Researcher: The target is an aminotransferase class IV protein from Mesangiospermae, possibly one domain of a longer chain. The target sequence is: MSNCRFLYHNGVVLEAPPVATFLQSLPGAYTTTRTIDSGTSFLFWERHMKRLSSSIRILLDSKPELLFSSGSSSRFWLNQMAHESSVYDLVNGSMSKAMSSVVVKERGRLCGEELAVTVLVNGNAEKLSRLGDEKVVDCLDVWLHIGGYSLGVGEKAASLALVGSGRDVANAKYSDWVRLRTPLEKFRPPSTTELLLSNDGDHLLEGCVTNFFVVCRKKSSSGSLYGESLREFEVQTAPVTDGVLPGVIREIVIEVCLSKGIPYRERAPSWSERELWEEAFITSSLRIVQHVGTIKVPVGSLEALACTKPEEIEWKEKRFEEGPGMITKLIQKAITERGIEEGFPLKDLYD
The 88-residue starting binder is: MSLMRLFFAGERAVERGDPRAAQRAFQALFDRIERRIDRMERRGEDSAERREFIEFLRELFEVLEDEFLPHFSGEQQARLRRLRRRVQ

Modelled complex:
Amino acid sequence: MSNCRFLYHNGVVLEAPPVATFLQSLPGAYTTTRTIDSGTSFLFWERHMKRLSSSIRILLDSKPELLFSSGSSSRFWLNQMAHESSVYDLVNGSMSKAMSSVVVKERGRLCGEELAVTVLVNGNAEKLSRLGDEKVVDCLDVWLHIGGYSLGVGEKAASLALVGSGRDVANAKYSDWVRLRTPLEKFRPPSTTELLLSNDGDHLLEGCVTNFFVVCRKKSSSGSLYGESLREFEVQTAPVTDGVLPGVIREIVIEVCLSKGIPYRERAPSWSERELWEEAFITSSLRIVQHVGTIKVPVGSLEALACTKPEEIEWKEKRFEEGPGMITKLIQKAITERGIEEGFPLKDLYD
Amino acid sequence: MSLMRLFFAGERAVERGDPRAAQRAFQALFDRIERRIDRMERRGEDSAERREFIEFLRELFEVLEDEFLPHFSGEQQARLRRLRRRVQ
């Protein structure tokens, strides 16, 4: 217990379980980020608040039971009730109180460490039952999970395996997915670090907790007189409309590709075109960009997986270089620079 | 052989901890880059293809400097600086 891990809710500070256990215990929309610069700024905080607000709105519109603890139905749809500014103020208010507590003082003793922060917003069922004239935001609770985060441990290549279908309400980030993805674990091959999702076994959507990208060499690219151009490559990722999360880092990767003139296409990478894949990487809030070393796809259909003993599954495999390629490195560098530019100083919470 | 394949050769040598192999692989990369820059300068024409190649080299040089500089010999470090100046 040398590293402080705590859960904050409504003025109460508790010892926290591991974040996965916490997320399994409550319904809600959530987001995770970390601090940078020796704990002085939040990484992409405002983008995270925008995505969190979007997740809340999506859940209210389509699956409010994922935001509320019980039988809440499509009671009074208030799309405007989960405005970004209302969610932003609610979360910043709670975080300000949490960071003013004993935890901030104890963090000084851990000098140089970063914090991982998970924000979960859910509905208060008692307040919702009295919702007459009240805004939905007045019926929301904020839960903050805060713990230590160690930099520099995520440089190994990811190993991916396609194991299942895309998520329900995939364009929102909600805590019940932790429970819902648990059955997929029985299909995880040895040494696999992330599980991939697809609805047809060919078009790869996303990982269970990551977005997925490939760097393709275009089929018709031919040697120019000089032989190389960034325009010979195409970065591909599934569009949100195919059923993937609009991840914060995914958004920034797209922006980097546009600014550097790297061709980009929102299209689910097709396994049948894997001979064109030069590099692959996954994105997430804490690891940012992680290169992919291997991808395994079952020989049979995804439907047949449910009827196959895990040890009997036959896998096709695509291997990449063990280290990240030039395009992946270029993207990693650009996102690091963007994260410094967009840092949200923790001191601004105390105003 | 493409510059990207030569880049991966250097990276593999670094990852397996073989400094001499890394220096040899990056030397091959620098040799190929220099030959292509020499060709570009001999033509002397301003074209979209030339500008795109210069853009590619600038990005490649950034990655090499940021990620691999400690793995270059002193002569290779100086060579990288010279090559970068040629495409400024």

Modeller: Every structure here, and every gain, loss or tie in binding, is a computed estimate, not a measurement.

Researcher: The first mutant pairs glutamate 15 to aspartate with valine 63 to threonine. The binder's Glu15, on helix 1, sits near the target's Glu322, like charge facing like. Val63, on helix 3, packs against the target's Lys329 and Leu330. Will the target be bound less tightly after these swaps?

Modeller: Yes, less tightly, by the prediction, and the drop is plain. The working design stays as it was. The model finds no dependable placement for the mutant, so there are no new contacts to read. Threonine is about valine's size but more polar, which may suit the greasy contact with Leu330 less well. The aspartate came along with it, so the blame can't be assigned.

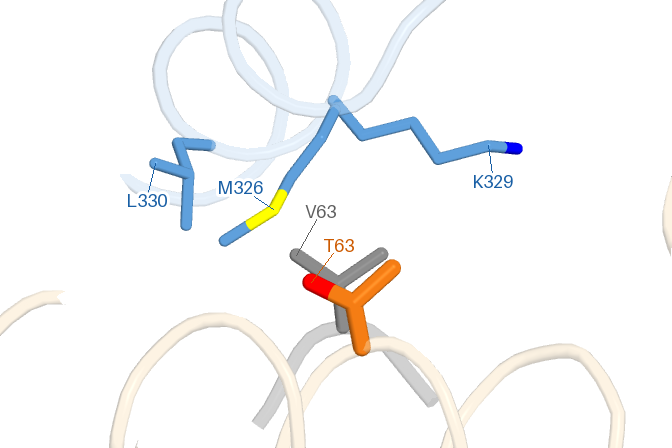
Close-up of valine 63 to threonine, with the target's Met326, Lys329 and Leu330. The close-ups each come from a single predicted structure, whose polar contacts are dashed; only those that persist from model to model count as bonds in the text.

Researcher: Next, arginine 43 to glutamine with glutamate 52 to lysine. Arg43, on helix 2, lies against the target's Leu225 and Tyr226. Glu52, on helix 3, hydrogen-bonds to the target's Ser229 and forms a salt bridge with its Arg231. Classify the effect on interface affinity: enhancing, neutral, or detrimental?

Modeller: Detrimental, and the predicted loss is large, so neither swap is kept. Again the docked arrangement can't be trusted. Lysine 52 would put a positive charge where the working design meets Arg231, so repulsion is a likely contributor. Glutamine 43 also gives up a charge, and this mutant can't separate the two.

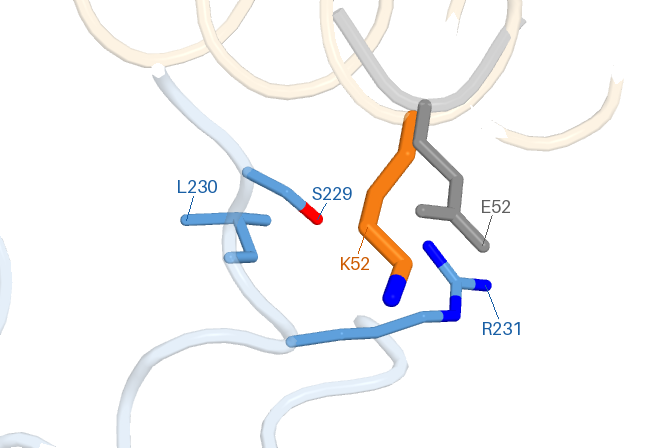
Close-up of glutamate 52 to lysine, laid onto the earlier design's pose, with the target's Ser229, Leu230 and Arg231.

Researcher: Consider a milder swap at that position, glutamate 52 to glutamine, together with glutamate 67 to lysine. Glu67, also on helix 3, makes a salt bridge with the target's Lys329. Rate the pair as positive, negative, or null for affinity.

Modeller: Negative, most likely, and again by a wide predicted margin. The working design is unchanged, and the mutant has no reliable pose. Glutamine nearly matches glutamate in size but has no charge to offer Arg231, while lysine 67 would set positive against positive at Lys329. Either could hurt; the pair doesn't say which matters more.

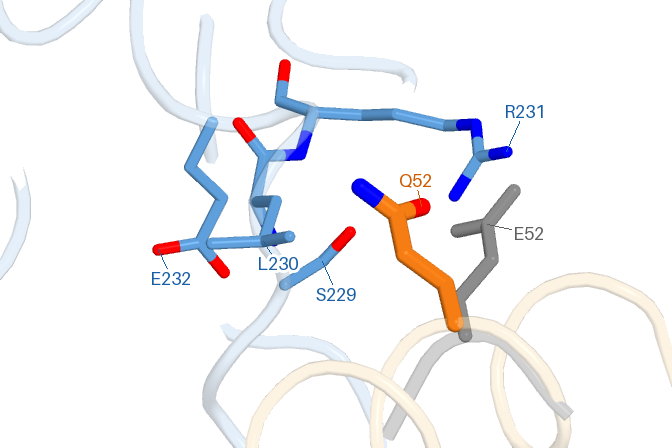
Close-up of glutamate 52 to glutamine, laid onto the earlier design's pose, with the target's Ser229, Leu230, Arg231 and Glu232.

Researcher: Now a single swap, glutamate 11 to lysine. Glu11 is on helix 1 and rests on the target's Gly323 and Pro324. Should this be considered a gain-of-binding variant?

Modeller: No, it is predicted to lose binding, and heavily. Glutamate 11 stays. The model can't place this mutant with confidence either. The swap reverses the charge, but the old contacts, with an uncharged glycine and proline, don't explain so large a fall.

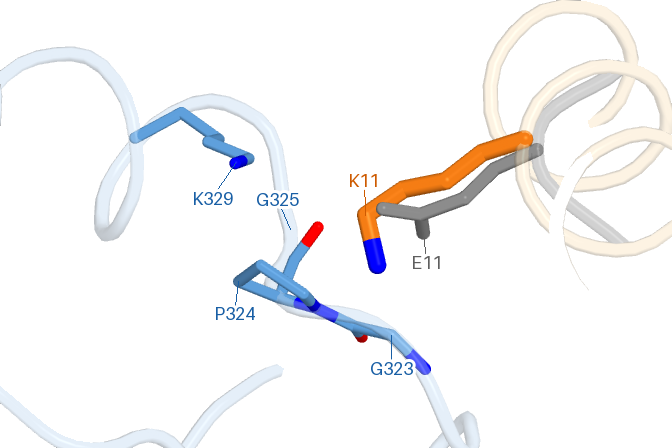
Close-up of glutamate 11 to lysine, laid onto the earlier design's pose, with the target's Gly323, Pro324, Gly325 and Lys329.

Researcher: Take the same position with an uncharged side chain: glutamate 11 to methionine, plus arginine 36 to glutamine. Arg36, on helix 2, hydrogen-bonds to the backbone of the target's Tyr226. Would one anticipate this variant to bind less well than the running best?

Modeller: No; one would anticipate better binding, a plain predicted gain. Both swaps enter the working design. Methionine 11 still covers Gly323 and Pro324 and now reaches Glu321 too. Glutamine 36 keeps the hydrogen bond to Tyr226's backbone and also packs against that residue. A flexible, greasy side chain plausibly suits the glycine-proline stretch, though the gain belongs to the pair.

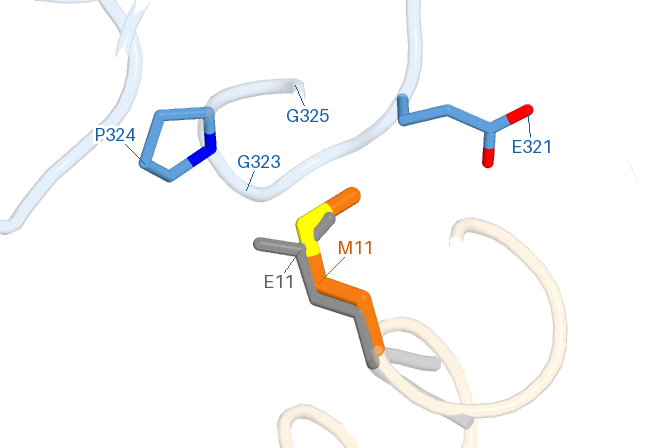
Close-up of glutamate 11 to methionine, with the target's Glu321, Gly323, Pro324 and Gly325.

Researcher: Onto that design go leucine 3 to lysine and valine 63 to isoleucine. Leu3, near the start of helix 1, packs on the target's Glu228 and hydrogen-bonds to it through its own backbone. Val63 still covers Lys329 and Leu330. If we swap in this variant, does the binder hold onto the target any differently?

Modeller: Not really; the predicted hold is about the same, so the swaps aren't carried forward. Lysine 3 keeps the backbone hydrogen bond and adds one from its side chain to Glu228's backbone. Isoleucine 63 touches the same two residues as valine. Elsewhere, the binder's Arg5 gains a salt bridge with Glu278, while Glu55 loses one with Arg231. Gains and losses may offset each other.

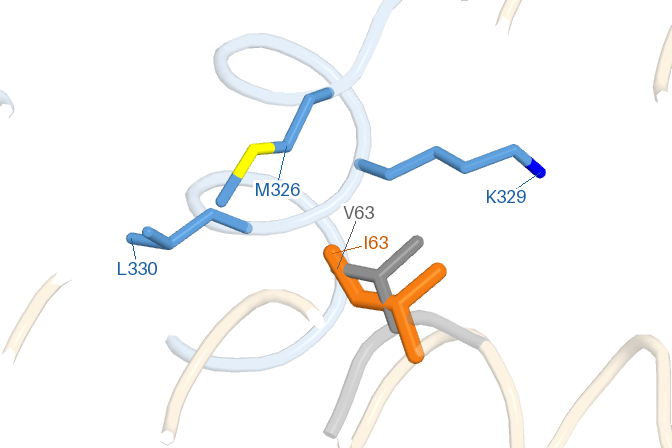
Close-up of valine 63 to isoleucine, with the target's Met326, Lys329 and Leu330.

Researcher: Let's isolate glutamate 52 to lysine, with Arg43 left alone. Glu52 has its hydrogen bond to Ser229 and its salt bridge with Arg231. Will the target be bound less tightly after this swap?

Modeller: Yes, much less tightly, according to the prediction, and glutamate 52 remains. No believable pose emerges. So lysine 52 is enough to cause a large predicted loss without any change at position 43. Replacing an attraction to Arg231 with a repulsion is the simplest reading.

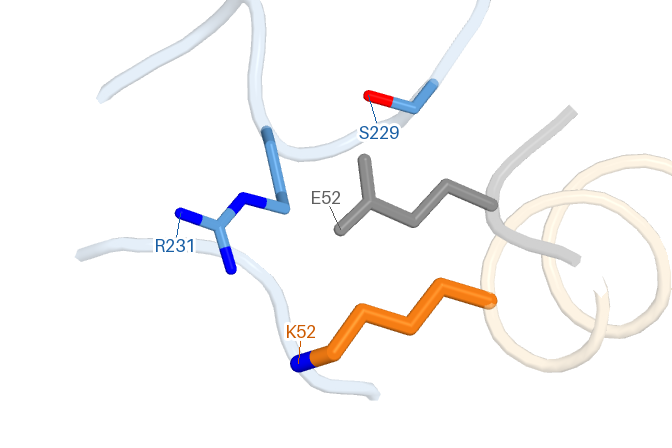
Close-up of glutamate 52 to lysine, with the target's Ser229 and Arg231.

Researcher: Back to position 63, alone this time: valine 63 to leucine. The valine packs on Lys329 and Leu330. Classify the effect on interface affinity: enhancing, neutral, or detrimental?

Modeller: Enhancing, with a large predicted gain, and leucine 63 joins the working design. It touches the same two target residues, but the whole binder shifts. Leu3 moves from Glu228 to the target's Met326, and Met4 now meets Glu278 and Ile327. Leucine's extra length probably fills the greasy contact better, and the shift may contribute as well.

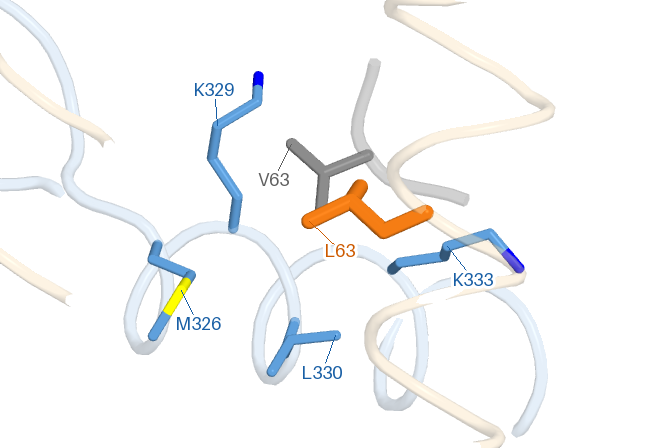
Close-up of valine 63 to leucine, with the target's Met326, Lys329, Leu330 and Lys333.

Researcher: In the shifted pose, Met4 on helix 1 packs against the target's Val215, Phe233, Glu278 and Ile327, and Glu59 on helix 3 makes a salt bridge with Lys260. The mutant has methionine 4 to glutamine and glutamate 59 to aspartate. Rate it as positive, negative, or null for affinity.

Modeller: Null, most likely; the prediction is about level, and the working design stands. Glutamine 4 keeps Phe233 and Glu278 but drops Val215 and Ile327. Aspartate 59 preserves the salt bridge with Lys260, as its matching charge would allow. Small contacts gained by Phe8 and Phe56 may make up for what is lost.

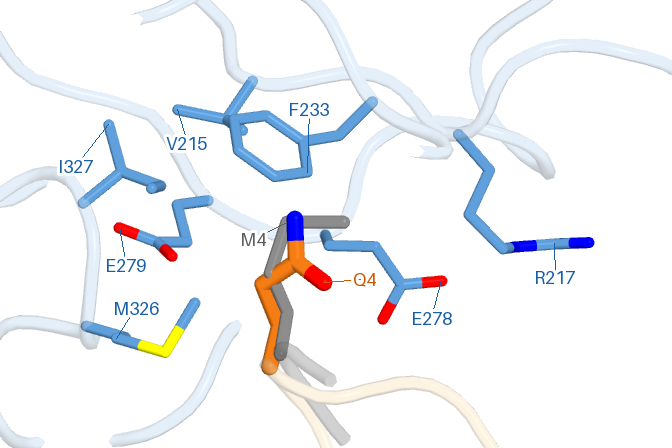
Close-up of methionine 4 to glutamine, with the target's Val215, Arg217, Phe233, Glu278, Glu279, Met326 and Ile327.

Researcher: Try arginine 12 to glutamate. Arg12, on helix 1, has a salt bridge with the target's Glu321. Should this be considered a gain-of-binding variant?

Modeller: No, predicted binding is neutral, and arginine 12 is retained. Glutamate 12 has no lasting contact with the target, and Phe8 picks up Pro324. Losing a salt bridge to a like charge would normally look costly, so the contacts don't really explain the tie. Perhaps that bridge contributes little.

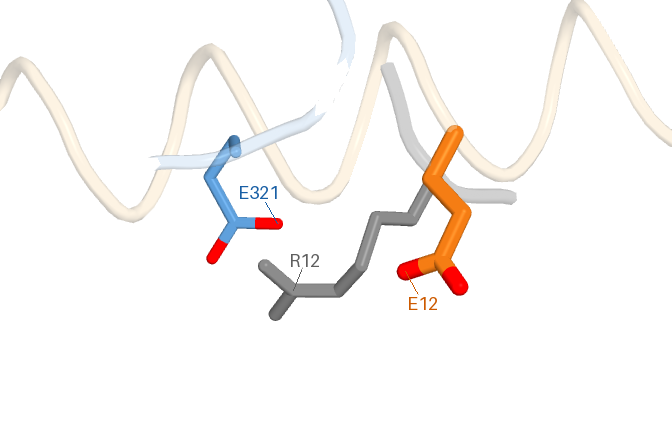
Close-up of arginine 12 to glutamate, with the target's Glu321.

Researcher: Then glutamate 59 to tryptophan, replacing the side chain that pairs with Lys260. Would one anticipate this variant to bind less well than the running best?

Modeller: Yes, much weaker binding is anticipated, and the swap is dropped. The mutant has no pose worth trusting. Tryptophan is far bulkier than glutamate and carries no negative charge for Lys260. Aspartate, which keeps the charge, was tolerated here in the earlier pair, so both size and charge could matter.

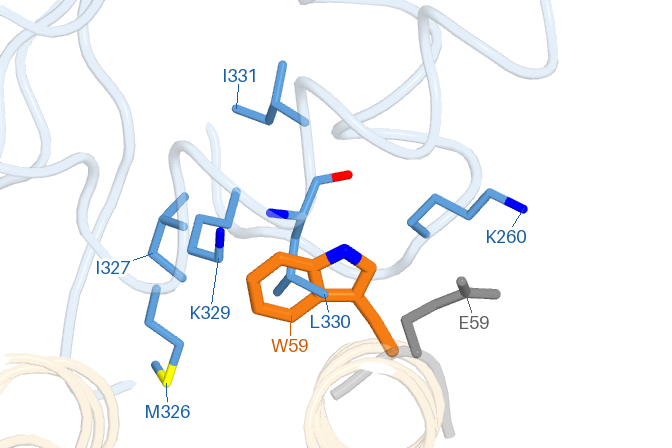
Close-up of glutamate 59 to tryptophan, laid onto the earlier design's pose, with the target's Lys260, Met326, Ile327, Lys329, Leu330 and Ile331.

Researcher: Next is a helix 1 pair: phenylalanine 7 to histidine and methionine 11 to leucine. Phe7 packs on the target's Gly325, Met326 and Lys329, while Met11 has had no steady contact since the shift. If we swap in this variant, does the binder hold onto the target any differently?

Modeller: Yes, it is predicted to hold on better, a plain gain, and both swaps are carried forward. Histidine 7 keeps only Met326, and leucine 11 just grazes Pro324 and Lys329. Around them, Met4 and Leu63 both gain contact with Met326. The benefit may come from that resettling more than from the new side chains, and the two can't be credited separately.

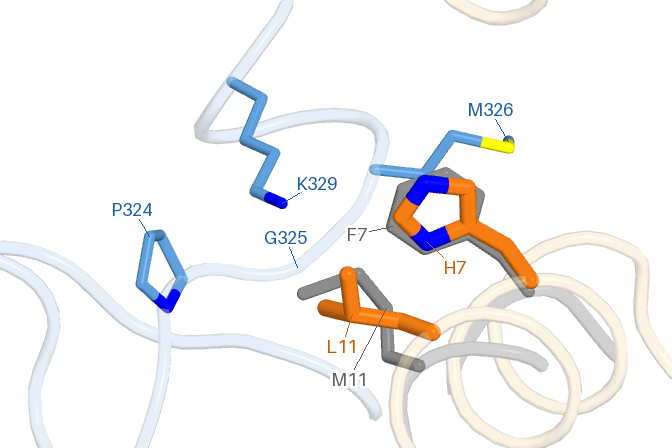
Close-up of phenylalanine 7 to histidine and methionine 11 to leucine, with the target's Pro324, Gly325, Met326 and Lys329.

Researcher: On helix 3, Phe53 packs against the target's Leu230. Will the target be bound less tightly after phenylalanine 53 to glutamine?

Modeller: Yes, far less tightly in the prediction, so phenylalanine 53 stays. Glutamine makes only light contact with Tyr226 and Ser229. Met4 loses Met326 and Arg5 loses Glu278, although Phe56 moves onto Leu230. A polar side chain is likely a poor replacement for an aromatic one against leucine.

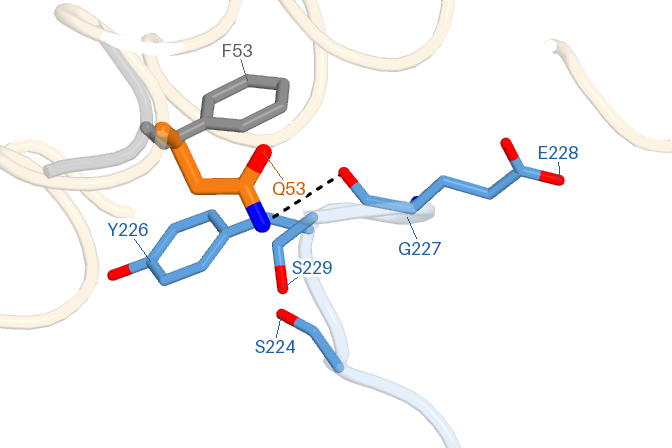
Close-up of phenylalanine 53 to glutamine, the old binder laid onto the new pose, with the target's Ser224, Tyr226, Gly227, Glu228 and Ser229.

Researcher: Leucine 3 to lysine returns, now with arginine 43 to glutamate. Leu3 packs on Met326, and Arg43 on Leu230. Classify the effect on interface affinity: enhancing, neutral, or detrimental?

Modeller: Detrimental, a plain predicted loss; the working design holds. Lysine 3 leaves Met326 and only brushes Glu228 and Glu232, while glutamate 43 rests on Leu225 instead of Leu230. Trading a greasy contact with Met326 for a charged side chain may be part of the cost, but the pair hides each swap's share.

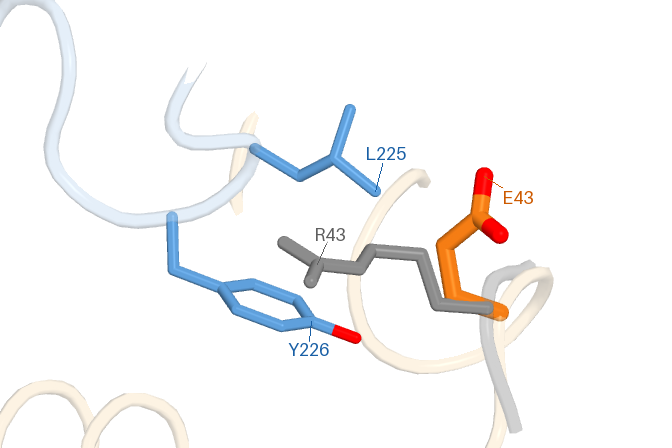
Close-up of arginine 43 to glutamate, the old binder laid onto the new pose, with the target's Leu225 and Tyr226.

Researcher: Arg39, on helix 2, only skims the target's Glu228 and Ser229. Rate arginine 39 to lysine as positive, negative, or null for affinity.

Modeller: Null, most likely, so arginine 39 is kept. Lysine actually shows more: a salt bridge with Glu228, a hydrogen bond to Ser229's backbone and packing on Leu230. Those additions bring no predicted gain, and the contacts don't say why. The positive charge, at least, is unchanged.

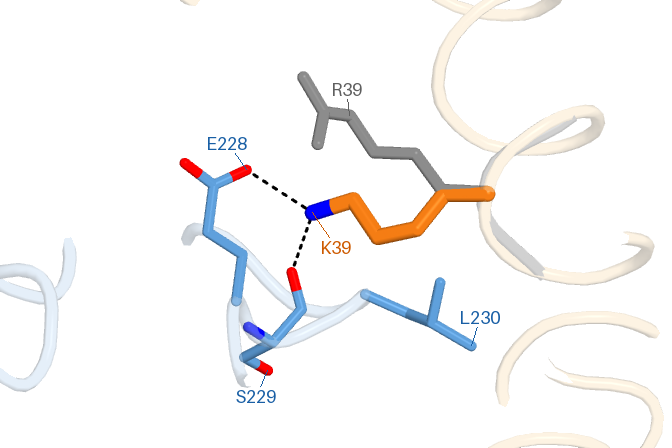
Close-up of arginine 39 to lysine, with the target's Glu228, Ser229 and Leu230.

Researcher: Now methionine 4 to isoleucine with leucine 63 to aspartate. Met4 packs on Phe233, Glu278, Met326 and Ile327; Leu63 on Met326, Lys329 and Leu330. Should this be considered a gain-of-binding variant?

Modeller: No, it is predicted to lose binding, by a large margin, and neither swap is adopted. The pose is unreliable. Aspartate could attract Lys329, but it is a short, charged side chain facing Met326 and Leu330, a probable mismatch. Isoleucine 4 may add to the loss; the pair leaves that open.

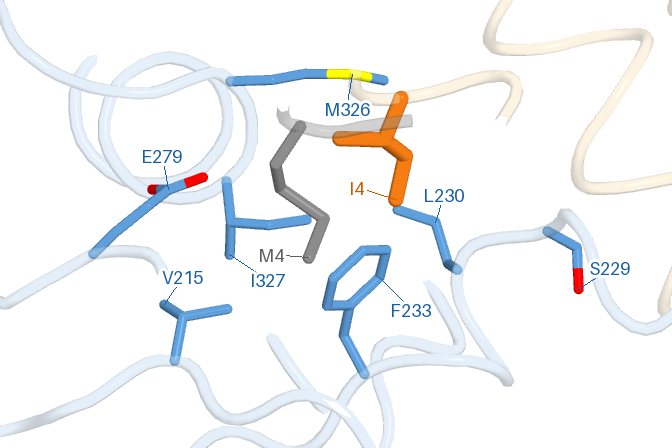
Close-up of methionine 4 to isoleucine, with the target's Val215, Ser229, Leu230, Phe233, Glu279, Met326 and Ile327.

Researcher: Which design stands as the overall best?

Modeller: The one carrying histidine 7, leucine 11, glutamine 36 and leucine 63, predicted to bind far better than the start. Its sequence is: MSLMRLHFAGLRAVERGDPRAAQRAFQALFDRIERQIDRMERRGEDSAERREFIEFLRELFELLEDEFLPHFSGEQQARLRRLRRRVQ

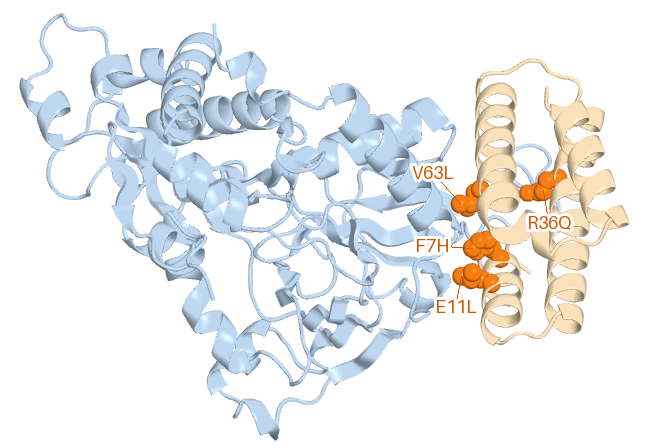
The whole final complex, target pale blue and binder pale orange, with the side chains that differ from the start as orange spheres.

Researcher: So what does this target want from a binder?

Modeller: The predictions favor a greasy core edged with acids. Position 63 is the clearest case: leucine, packed on Met326, Lys329 and Leu330, does best, and the mutants with threonine or aspartate there do worse. Position 53 favors an aromatic side chain against Leu230, not glutamine. Met4 and Leu3 support the core around Met326, though glutamine 4 and, in the earlier pose, lysine 3 were tolerated in pairs.

Around that core, the target's lysines favor acids: Glu59 for Lys260, Glu67 for Lys329, and Glu62 and Asp66 for Lys333. Of these, only positions 59 and 67 were tested, and 67 only in a pair. Avoid tryptophan at 59. Keep glutamate at 52 and avoid lysine there, although its contact with Arg231 belongs to the earlier pose and is absent from the final one.

At position 11, uncharged methionine and leucine appear in improved pairs, while lysine is strongly disfavored. Histidine 7 and glutamine 36 also came in pairs, so their own value is unsettled. Positions 12 and 39 look forgiving in the one swap tried at each, which makes them weaker places to seek gains.